The target was Polyketide cyclase / dehydrase and lipid transport, from Cryptosporangium.

Target sequence: MPVLCATTLIHAPADVVFDLARDVREHTASLVHTAERVVPPGRVSGLLEEGDLVCFRARHFGLPLALDARVLRVDAPRSFTDEQVRGPFRSLRHDHVFVATGAGTLMTDRIVWESPLGVVGRLADEVAVRRQLLSILTARNTHLKRRAEVRASAP

Starting minibinder sequence: MRLLSEQLSEDGGRTFFLFDDGSLIIEYPNDPFSPYLRRRFANLDAAAEGLRGTLDPEEIELVRAVRKAVKENPEVSEAYRPD

Modelled complex:
Amino acid sequence: MPVLCATTLIHAPADVVFDLARDVREHTASLVHTAERVVPPGRVSGLLEEGDLVCFRARHFGLPLALDARVLRVDAPRSFTDEQVRGPFRSLRHDHVFVATGAGTLMTDRIVWESPLGVVGRLADEVAVRRQLLSILTARNTHLKRRAEVRASAP
Amino acid sequence: MRLLSEQLSEDGGRTFFLFDDGSLIIEYPNDPFSPYLRRRFANLDAAAEGLRGTLDPEEIELVRAVRKAVKENPEVSEAYRPD
């Protein structure tokens, strides 16, 4: 099964970073060019908790995308895990890990997935999917980094 | 050796793969002439020498922070472990 591990160094305390990463409104603010939004029956605001559902809708290359995820575990402020329950993958799990360091917080995103249904040329598709996931994740994490570091520097 | 981190540069020109033995791989996924080029380095100092200072300071800071975090916090290494 393909695995992606992306790491971001954020100059802010781990509890600040952790709450921003699970704040539903910060997700919708992070990807302006994809028109990302969250919709009912999933949670549409607030901090994600164990058992919560989040329903993402976005556009990618002009195509509408939908992914529903459930929060499986929350271990504040160190980690949380969510998993696709409906969406374009056969399966997708996303682990979020937060390690306090002397410089702030090391935020790690580990995504494990199985190839989308009906995909032909699976090796080429896995490379393209991996690159797209890394691109989306990098953009989101750059936004979270900026937000967290501004918050940490404000009175 | 285990993959600890991968990172796409902000401009999309490079992907970094950091391993637990301190080695790196750099790919250039959007290079129209050499999209499959992979540069392998034994450590960050070797990469800095081989690339003649083209590494971004933030990328250097990230690599050092990941190595320190893994050394000091074994749970980070477990988070990267595939099931």
């Amino acid at each position: 099964m393909p695995v992606l591990c992306a790491t971001t160094l954020i100059h802010a305390p781990a509890d600040v970073v952790f709450d921003l990463a699970r704040d539903v409104r910060e997700h919708t603010a992070s990807l302006v060019h994809t028109a990302e939004r969250v919709v009912p029956p999933g949670r549409v605001s607030g901090l994600l908790e164990e058992g919560d559902l989040v329903c993402f809708r976005a556009r990618h290359f002009g195509l509408p995308l939908a992914l529903d995820a459930r929060v499986l575990r929350v271990d504040a402020p160190r980690s949380f895990t969510d998993e696709q329950v409906r969406g374009p993958f056969r399966s997708l799990r996303h682990d979020h890990v937060f390690v306090a360091t002397g410089a702030g917080t090391l935020m790690t995103d580990r995504i494990v997935w199985e190839s989308p249904l009906g995909v032909v040329g699976r090796l080429a598709d896995e490379v393209a999917v991996r690159r797209q996931l890394l691109s989306i994740l990098t953009a989101r994490n750059t936004h979270l980094k900026r937000r967290a570091e501004v918050r940490a520097s404000a009175p | 050796m285990r993959l600890l981190s991968e990172q796409l540069s902000e401009d999309g020109g490079r992907t970094f793969f950091l391993f637990d033995d301190g080695s790196l791989i750099i790919e250039y996924p959007n290079d129209p002439f050499s999209p499959y080029l992979r540069r392998r380095f034994a450590n960050l100092d070797a990469a800095a020498e081989g690339l003649r200072g083209t590494l971004d300071p933030e990328e250097i800071e990230l690599v050092r922070a990941v190595r320190k975090a893994v050394k000091e916090n074994p749970e980070v290494s477990e988070a990267y472990r595939p099931d």

All structures and outcomes described here were computed, and none was measured by experiment.

## Candidate 1

For p.Glu6Lys/p.Phe17Met/p.Leu62Glu, predicted binding deteriorated relative to the running best, at this stage the starting design. The mutations reversed a charge in the binder's first strand, removed an aromatic ring from its second strand and put an acid in place of a hydrophobic residue in its second helix. Neither design could be placed reliably on the target, so no contacts could account for the loss.

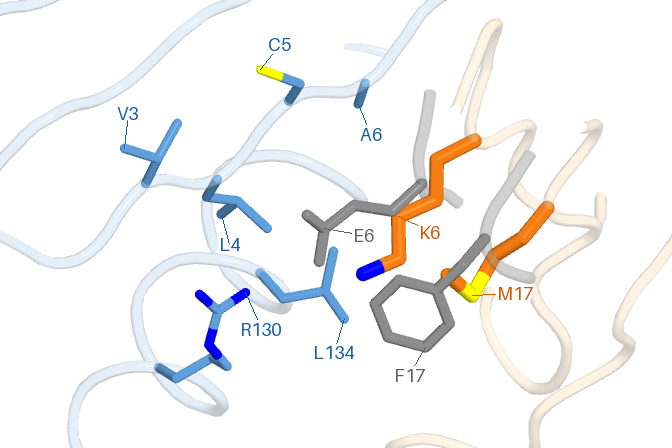
Binder mutations p.Glu6Lys/p.Phe17Met near target Leu4, Cys5 and Arg130, with old side chains in gray, new ones in orange and target residues in blue. These views use one predicted model apiece and draw its polar contacts as dashes; the text goes by what most predictions agree on, which may be fewer bonds.

## Candidate 2

The predicted consequence of p.Glu6Leu/p.Leu8Val/p.Val66Lys was weakened binding. The binder's first strand lost an acid and had a leucine shortened, while its second helix gained a positive charge. The binding arrangement remained uncertain, and the mutations could not be judged separately.

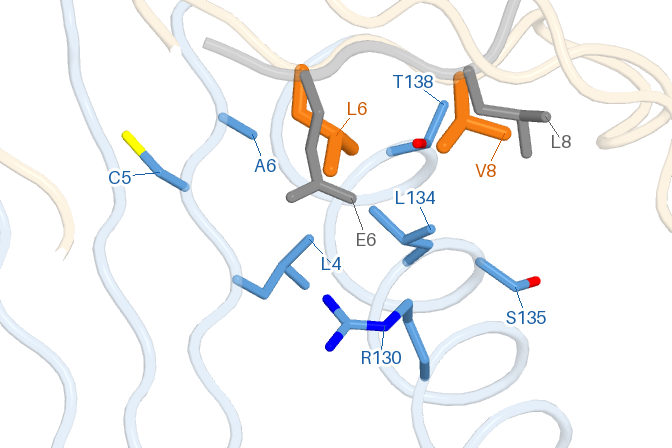
Binder mutations p.Glu6Leu/p.Leu8Val near target Leu4, Arg130, Leu134 and Ser135.

## Candidate 3

Swapped into the running best, p.Val66Phe/p.Tyr80Glu/p.Arg81Leu impaired modelled binding. These mutations enlarged a side chain in the binder's second helix, exchanged a ring for an acid in its third helix and removed a positive charge from the following loop. Again there was no dependable model of the complex to explain the result.

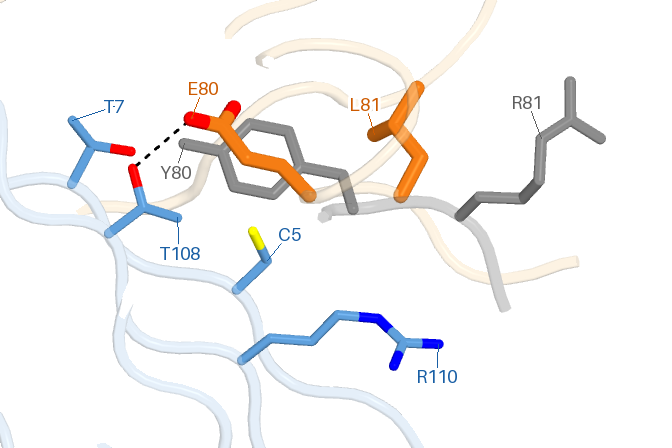
Binder mutations p.Tyr80Glu/p.Arg81Leu near target Cys5, Thr7, Thr108 and Arg110.

## Candidate 4

When the p.Arg67Leu variant was examined, the result was a gain in predicted binding over the running best. The binder now settled into a defined position, yet Leu67, in its second helix, made no consistent contact with the target. The benefit was therefore probably indirect: leucine favors helices and may have steadied the binder's own fold. This candidate became the running best.

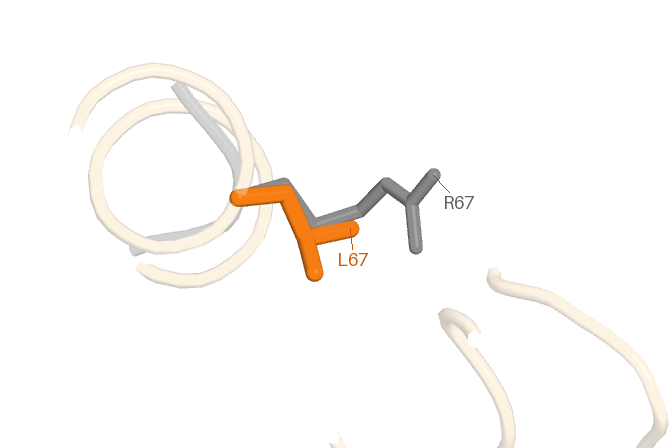
Binder mutation p.Arg67Leu, with no target residue close enough to be drawn.

## Candidate 5

With p.Gln7Asn/p.Ala79Leu, predicted binding improved relative to the running best. In the binder's first strand, the shorter Asn7 kept the hydrogen bond that glutamine had made to the backbone of target Thr7. In the third helix, Leu79 rested against target Val97 as alanine had, although the backbone hydrogen bond to target Arg110 disappeared. A larger hydrophobic side chain may have covered the valine better, but neither mutation was tested alone. Both were carried forward.

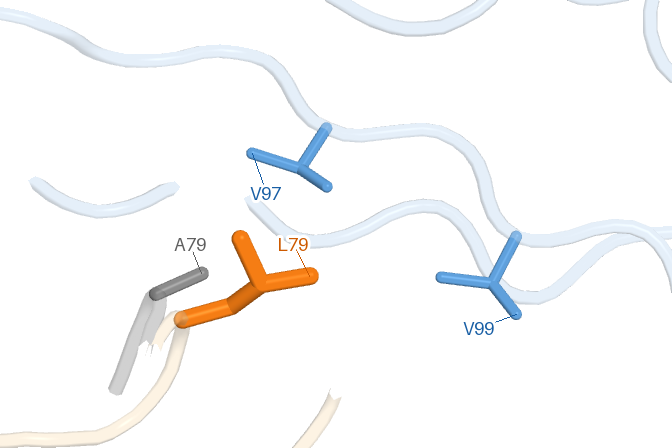
Binder mutation p.Ala79Leu beside target Val97 and Val99.

## Candidate 6

The computed consequence of p.Glu10Gln/p.Gly13Thr/p.Pro29Gln was strengthened binding. All three mutations lay in binder loops. Gln10 only grazed target Thr142, like the glutamate before it, and position 13 made no lasting contact as either glycine or threonine. Gln29 gave up the proline's contact with target Arg131, which instead formed a hydrogen bond with binder Tyr36. That bond, the removal of a negative charge or a less flexible loop could each have helped. All three mutations entered the running best.

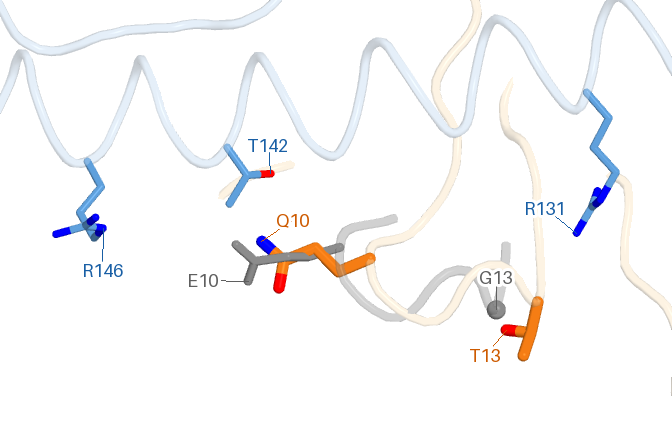
Binder mutations p.Glu10Gln/p.Gly13Thr near target Arg131, Thr142 and Arg146.

## Candidate 7

Introduced into the running best, p.Val76Tyr left predicted binding essentially unaltered. Val76, in the binder's third helix, had not engaged the target consistently, whereas the longer tyrosine reached target Val99. The added contact brought no clear advantage, and valine was retained.

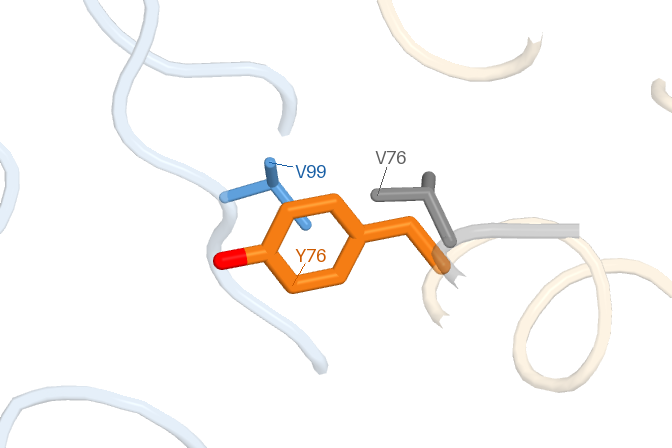
Binder mutation p.Val76Tyr beside target Val99.

## Candidate 8

For the p.Leu62Asn/p.Asp83Ala variant, the result was a loss of predicted binding relative to the running best. Binder Leu62, in the second helix, had lain across Thr7, Thr8 and Leu9 of a target strand, and the polar asparagine kept none of these contacts. Nearby, binder Glu61 and Ala65 lost target Leu9, and Glu61 also lost its hydrogen bond to target His11. At the binder's C-terminus, aspartate had merely brushed target Arg93 and Arg110, and alanine brushed only the latter.

New contacts from binder Ala69 and Val76 to target Leu106, and from binder Asn73 to target Thr101, did not compensate. The pattern suggested that the helix had lost a hydrophobic anchor, and neither mutation was kept.

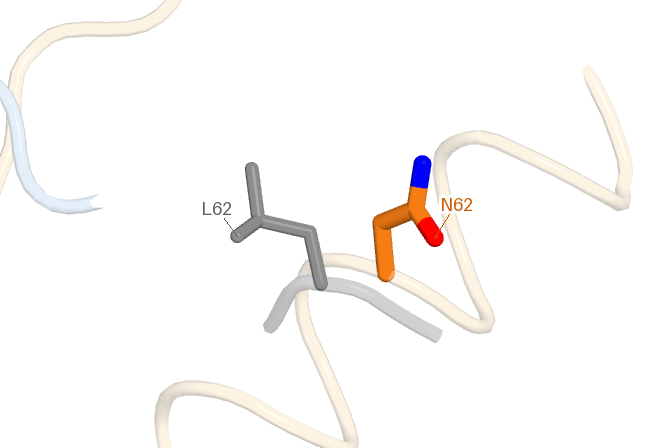
Binder mutation p.Leu62Asn, with the old binder laid onto the new pose and no target residue close enough to be drawn.

## Candidate 9

With p.Leu62Asn/p.Val76Tyr, predicted binding deteriorated sharply relative to the running best. Binder Asn62 again left the target strand, and the contacts of binder Glu61 and Ala65 went with it. This time binder Tyr76 hydrogen-bonded to target Thr7 and Thr108 and lay against Thr7 and Leu106, while binder Ala69 also reached that leucine. Because the tyrosine alone had been neutral, the loss of Leu62 was the likelier cause. The candidate was discarded.

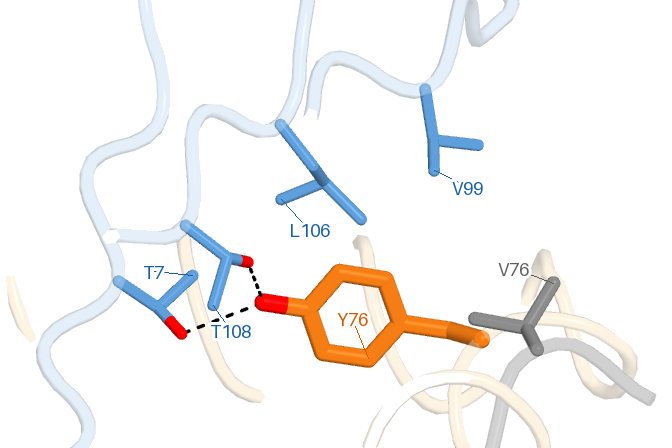
Binder mutation p.Val76Tyr among target Thr7, Val99, Leu106 and Thr108.

## Candidate 10

The predicted consequence of p.Leu62Ala/p.Tyr80Phe was greatly weakened binding. Binder Ala62, though nonpolar, did not hold the target strand, suggesting that this position needed bulk as well as hydrophobicity. In the third helix, binder Tyr80 had contacted target Cys5 and Thr108, and phenylalanine kept only Cys5. Binder Glu61 lost target Leu9 and His11, and binder Tyr36 lost its bond to target Arg131, although binder Ala69 gained target Leu106. The running best stood.

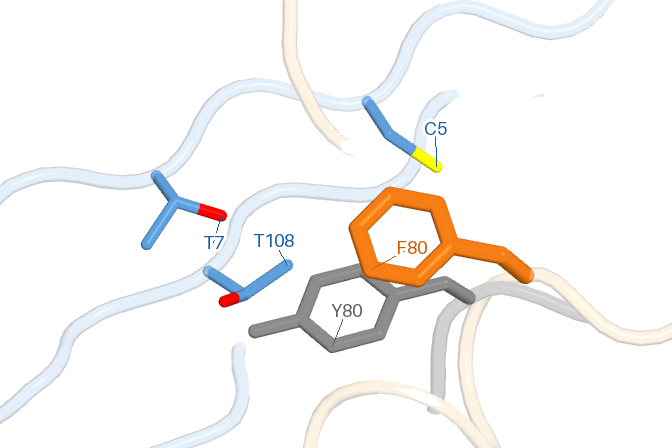
Binder mutation p.Tyr80Phe near target Cys5, Thr7 and Thr108.

## Candidate 11

Swapped into the running best, p.Thr15Val/p.Tyr80Phe boosted modelled binding. In the binder's second strand, Thr15 had only skimmed Arg131 and Leu134 on a target helix, whereas valine nestled against both. Valine has nearly the shape of threonine but carries a methyl in place of the hydroxyl, which plausibly suited the leucine and the aliphatic stem of the arginine.

Binder Phe80 kept target Thr108 but not Cys5, and the bond from binder Tyr36 to target Arg131 was lost. The contacts pointed toward Val15 as the source of the gain, although it was not tested alone. Both mutations were carried forward.

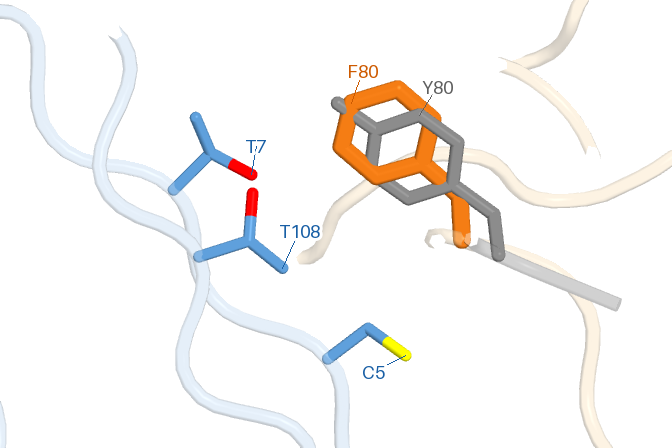
Binder mutation p.Tyr80Phe shown with target Cys5, Thr7 and Thr108.

## Candidate 12

Examination of the p.Gln10Glu variant showed a loss of predicted binding relative to the running best. Binder Gln10 had by now no regular target contact, and the restored glutamate just grazed target Thr142, while binder Phe80 picked up target Cys5. These contacts did not explain the decline. A neutral amide apparently suited this loop better than an acid, and glutamine stayed.

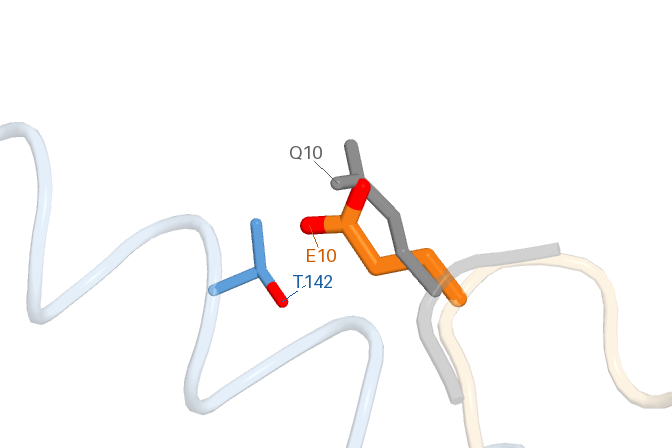
Binder mutation p.Gln10Glu near target Thr142.

## Candidate 13

For p.Ser5Val/p.Val15Glu, predicted binding fell below that of the running best. Binder Val5 lacked the hydroxyl with which serine could bond to the backbone of target Thr7, and binder Glu15 lost the valine's contacts with target Arg131 and Leu134. An acid near that arginine evidently did not guarantee a salt bridge.

The binder also shifted. Its Glu6 left target Leu4, leaned on Cys5 and moved its backbone hydrogen bond from Cys5 to Thr7, as though the paired strands had slipped. Binder Asn7 lost its bond to target Thr7, and binder Leu8 met target Ala6. Either mutation could have been responsible, and neither was kept.

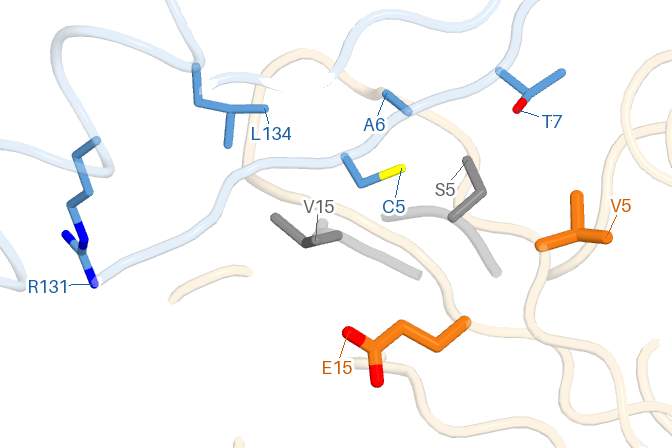
Binder mutations p.Ser5Val/p.Val15Glu near target Thr7, Arg131 and Leu134.

## Candidate 14

The computed consequence of p.Glu6Ile/p.Val15Tyr/p.Pro82Asp was severely weakened binding. Binder Glu6 had rested on target Leu4, paired its backbone with Cys5 and formed a salt bridge with Arg130. Isoleucine, which cannot form a salt bridge, only brushed target Thr7. Binder Tyr15, perhaps too large for the valine's place, merely skimmed target Thr138. Near the C-terminus, binder Asp82 lost the proline's faint contacts with target Val3 and Arg110.

The binder moved, separating its Glu61 from target Leu9 and His11 and its Leu62 from target Thr7. New contacts from binder Ala69 to target Leu106 and from binder Phe80 to target Cys5 did not make up for this. The damage could not be assigned to one mutation, and the candidate was dropped.

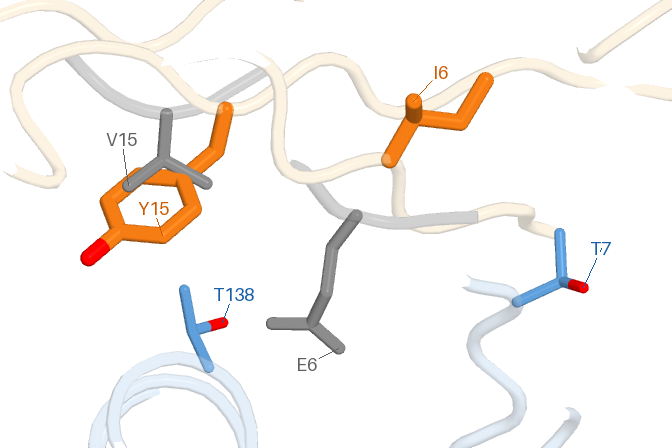
Binder mutations p.Glu6Ile/p.Val15Tyr near target Thr7 and Thr138, with the old binder laid onto the new pose.

## Candidate 15

Placed in the running best, p.Val15Leu/p.Phe80Gln impaired predicted binding. Binder Leu15 lost target Arg131 and barely reached Leu134, hinting that shape mattered here as well as hydrophobicity. Binder Gln80 gave up the ring's contact with target Thr108, which binder Leu79 now touched instead. Binder Ser5 also gained a hydrogen bond to target Thr7, and binder Phe33 met target Ala128. Neither mutation was isolated, and neither was retained.

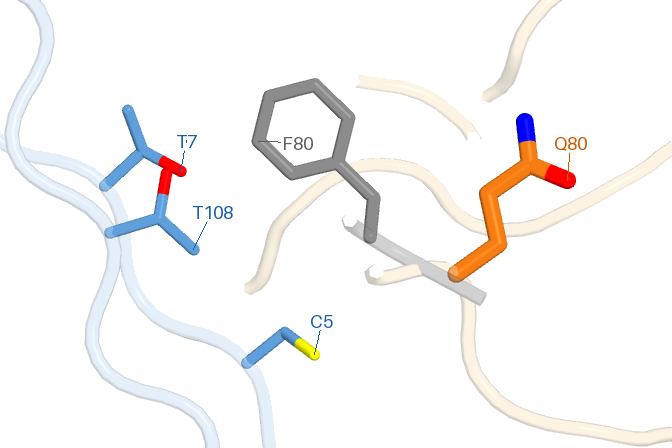
Binder mutation p.Phe80Gln near target Cys5, Thr7 and Thr108.

## Candidate 16

For the p.Leu62Asn variant, the result was a large loss of predicted binding relative to the running best. Binder position 62 again let go of target Thr7, Thr8 and Leu9. Binder Glu61 lost target Leu9 and His11, and binder Glu6 lost target Leu4. Binder Tyr36, Ala69 and Asn73 found target Arg131, Leu106 and Thr101, respectively, without making good the deficit. Made alone, this mutation showed that replacing the leucine was enough to cause the decline, supporting its inferred role as an anchor. It was not kept.

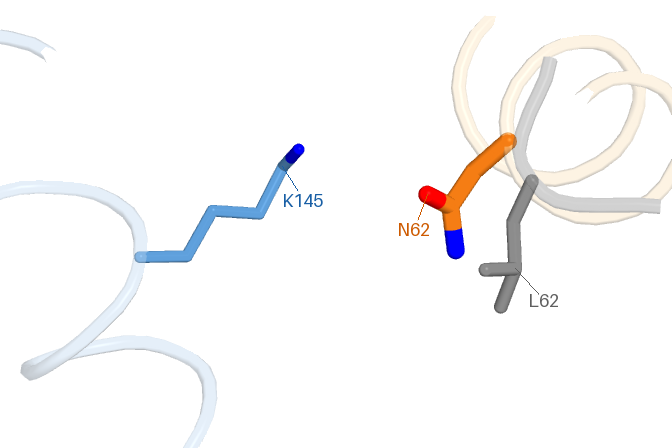
Binder mutation p.Leu62Asn near target Lys145, with the old binder laid onto the new pose.

## The final design

The best design overall was candidate 11, which carried p.Gln7Asn/p.Glu10Gln/p.Gly13Thr/p.Thr15Val/p.Pro29Gln/p.Arg67Leu/p.Ala79Leu/p.Tyr80Phe. Its predicted binding was far better than that of the starting design, and its interface was modelled with confidence.

Final sequence: MRLLSENLSQDGTRVFFLFDDGSLIIEYQNDPFSPYLRRRFANLDAAAEGLRGTLDPEEIELVRAVLKAVKENPEVSELFRPD

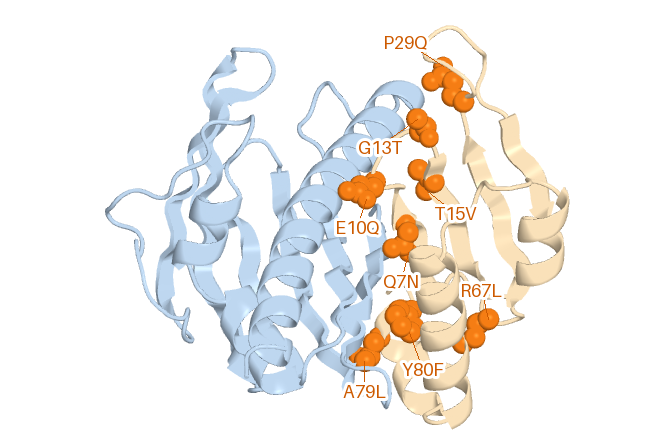
The whole final complex, with the target in pale blue, the binder in pale orange and side chains that differ from the start as orange spheres.

## What the predictions favored

The predictions favored a binder that paired its first strand with a target strand and covered the surfaces on either side. Binder Glu6 supplied a backbone bond to target Cys5, contact with Leu4 and a salt bridge to Arg130, while the small polar binder residues Ser5 and Asn7 bonded to the backbone of target Thr7. Against the target helix, binder Leu8 met Leu134 and Ser135, the compact, hydrophobic binder Val15 met Arg131 and Leu134, and the acidic binder Glu27 formed a salt bridge with Arg131.

Over the target's strands, the clearest preference was for a bulky hydrophobic residue at binder position 62, where leucine covered target Thr7 to Leu9. Beside it, binder Glu61 and Ala65 touched target Leu9, with Glu61 also bonding to His11. The nonpolar binder residues Val66, Leu79 and Phe80 covered target Leu106, Val97 and Thr108, respectively. Away from the main contacts, leucine was preferred to arginine at binder position 67, and glutamine to glutamate at position 10.

The predictions argued most firmly against a small or polar residue at binder position 62. They also disfavored replacing binder Ser5 or Glu6, a charged or larger residue at position 15, and a polar replacement for the ring at position 80, though these were tested only in combination. Extra contacts elsewhere, including those of a tyrosine at binder position 76, did not offset the loss of Leu62.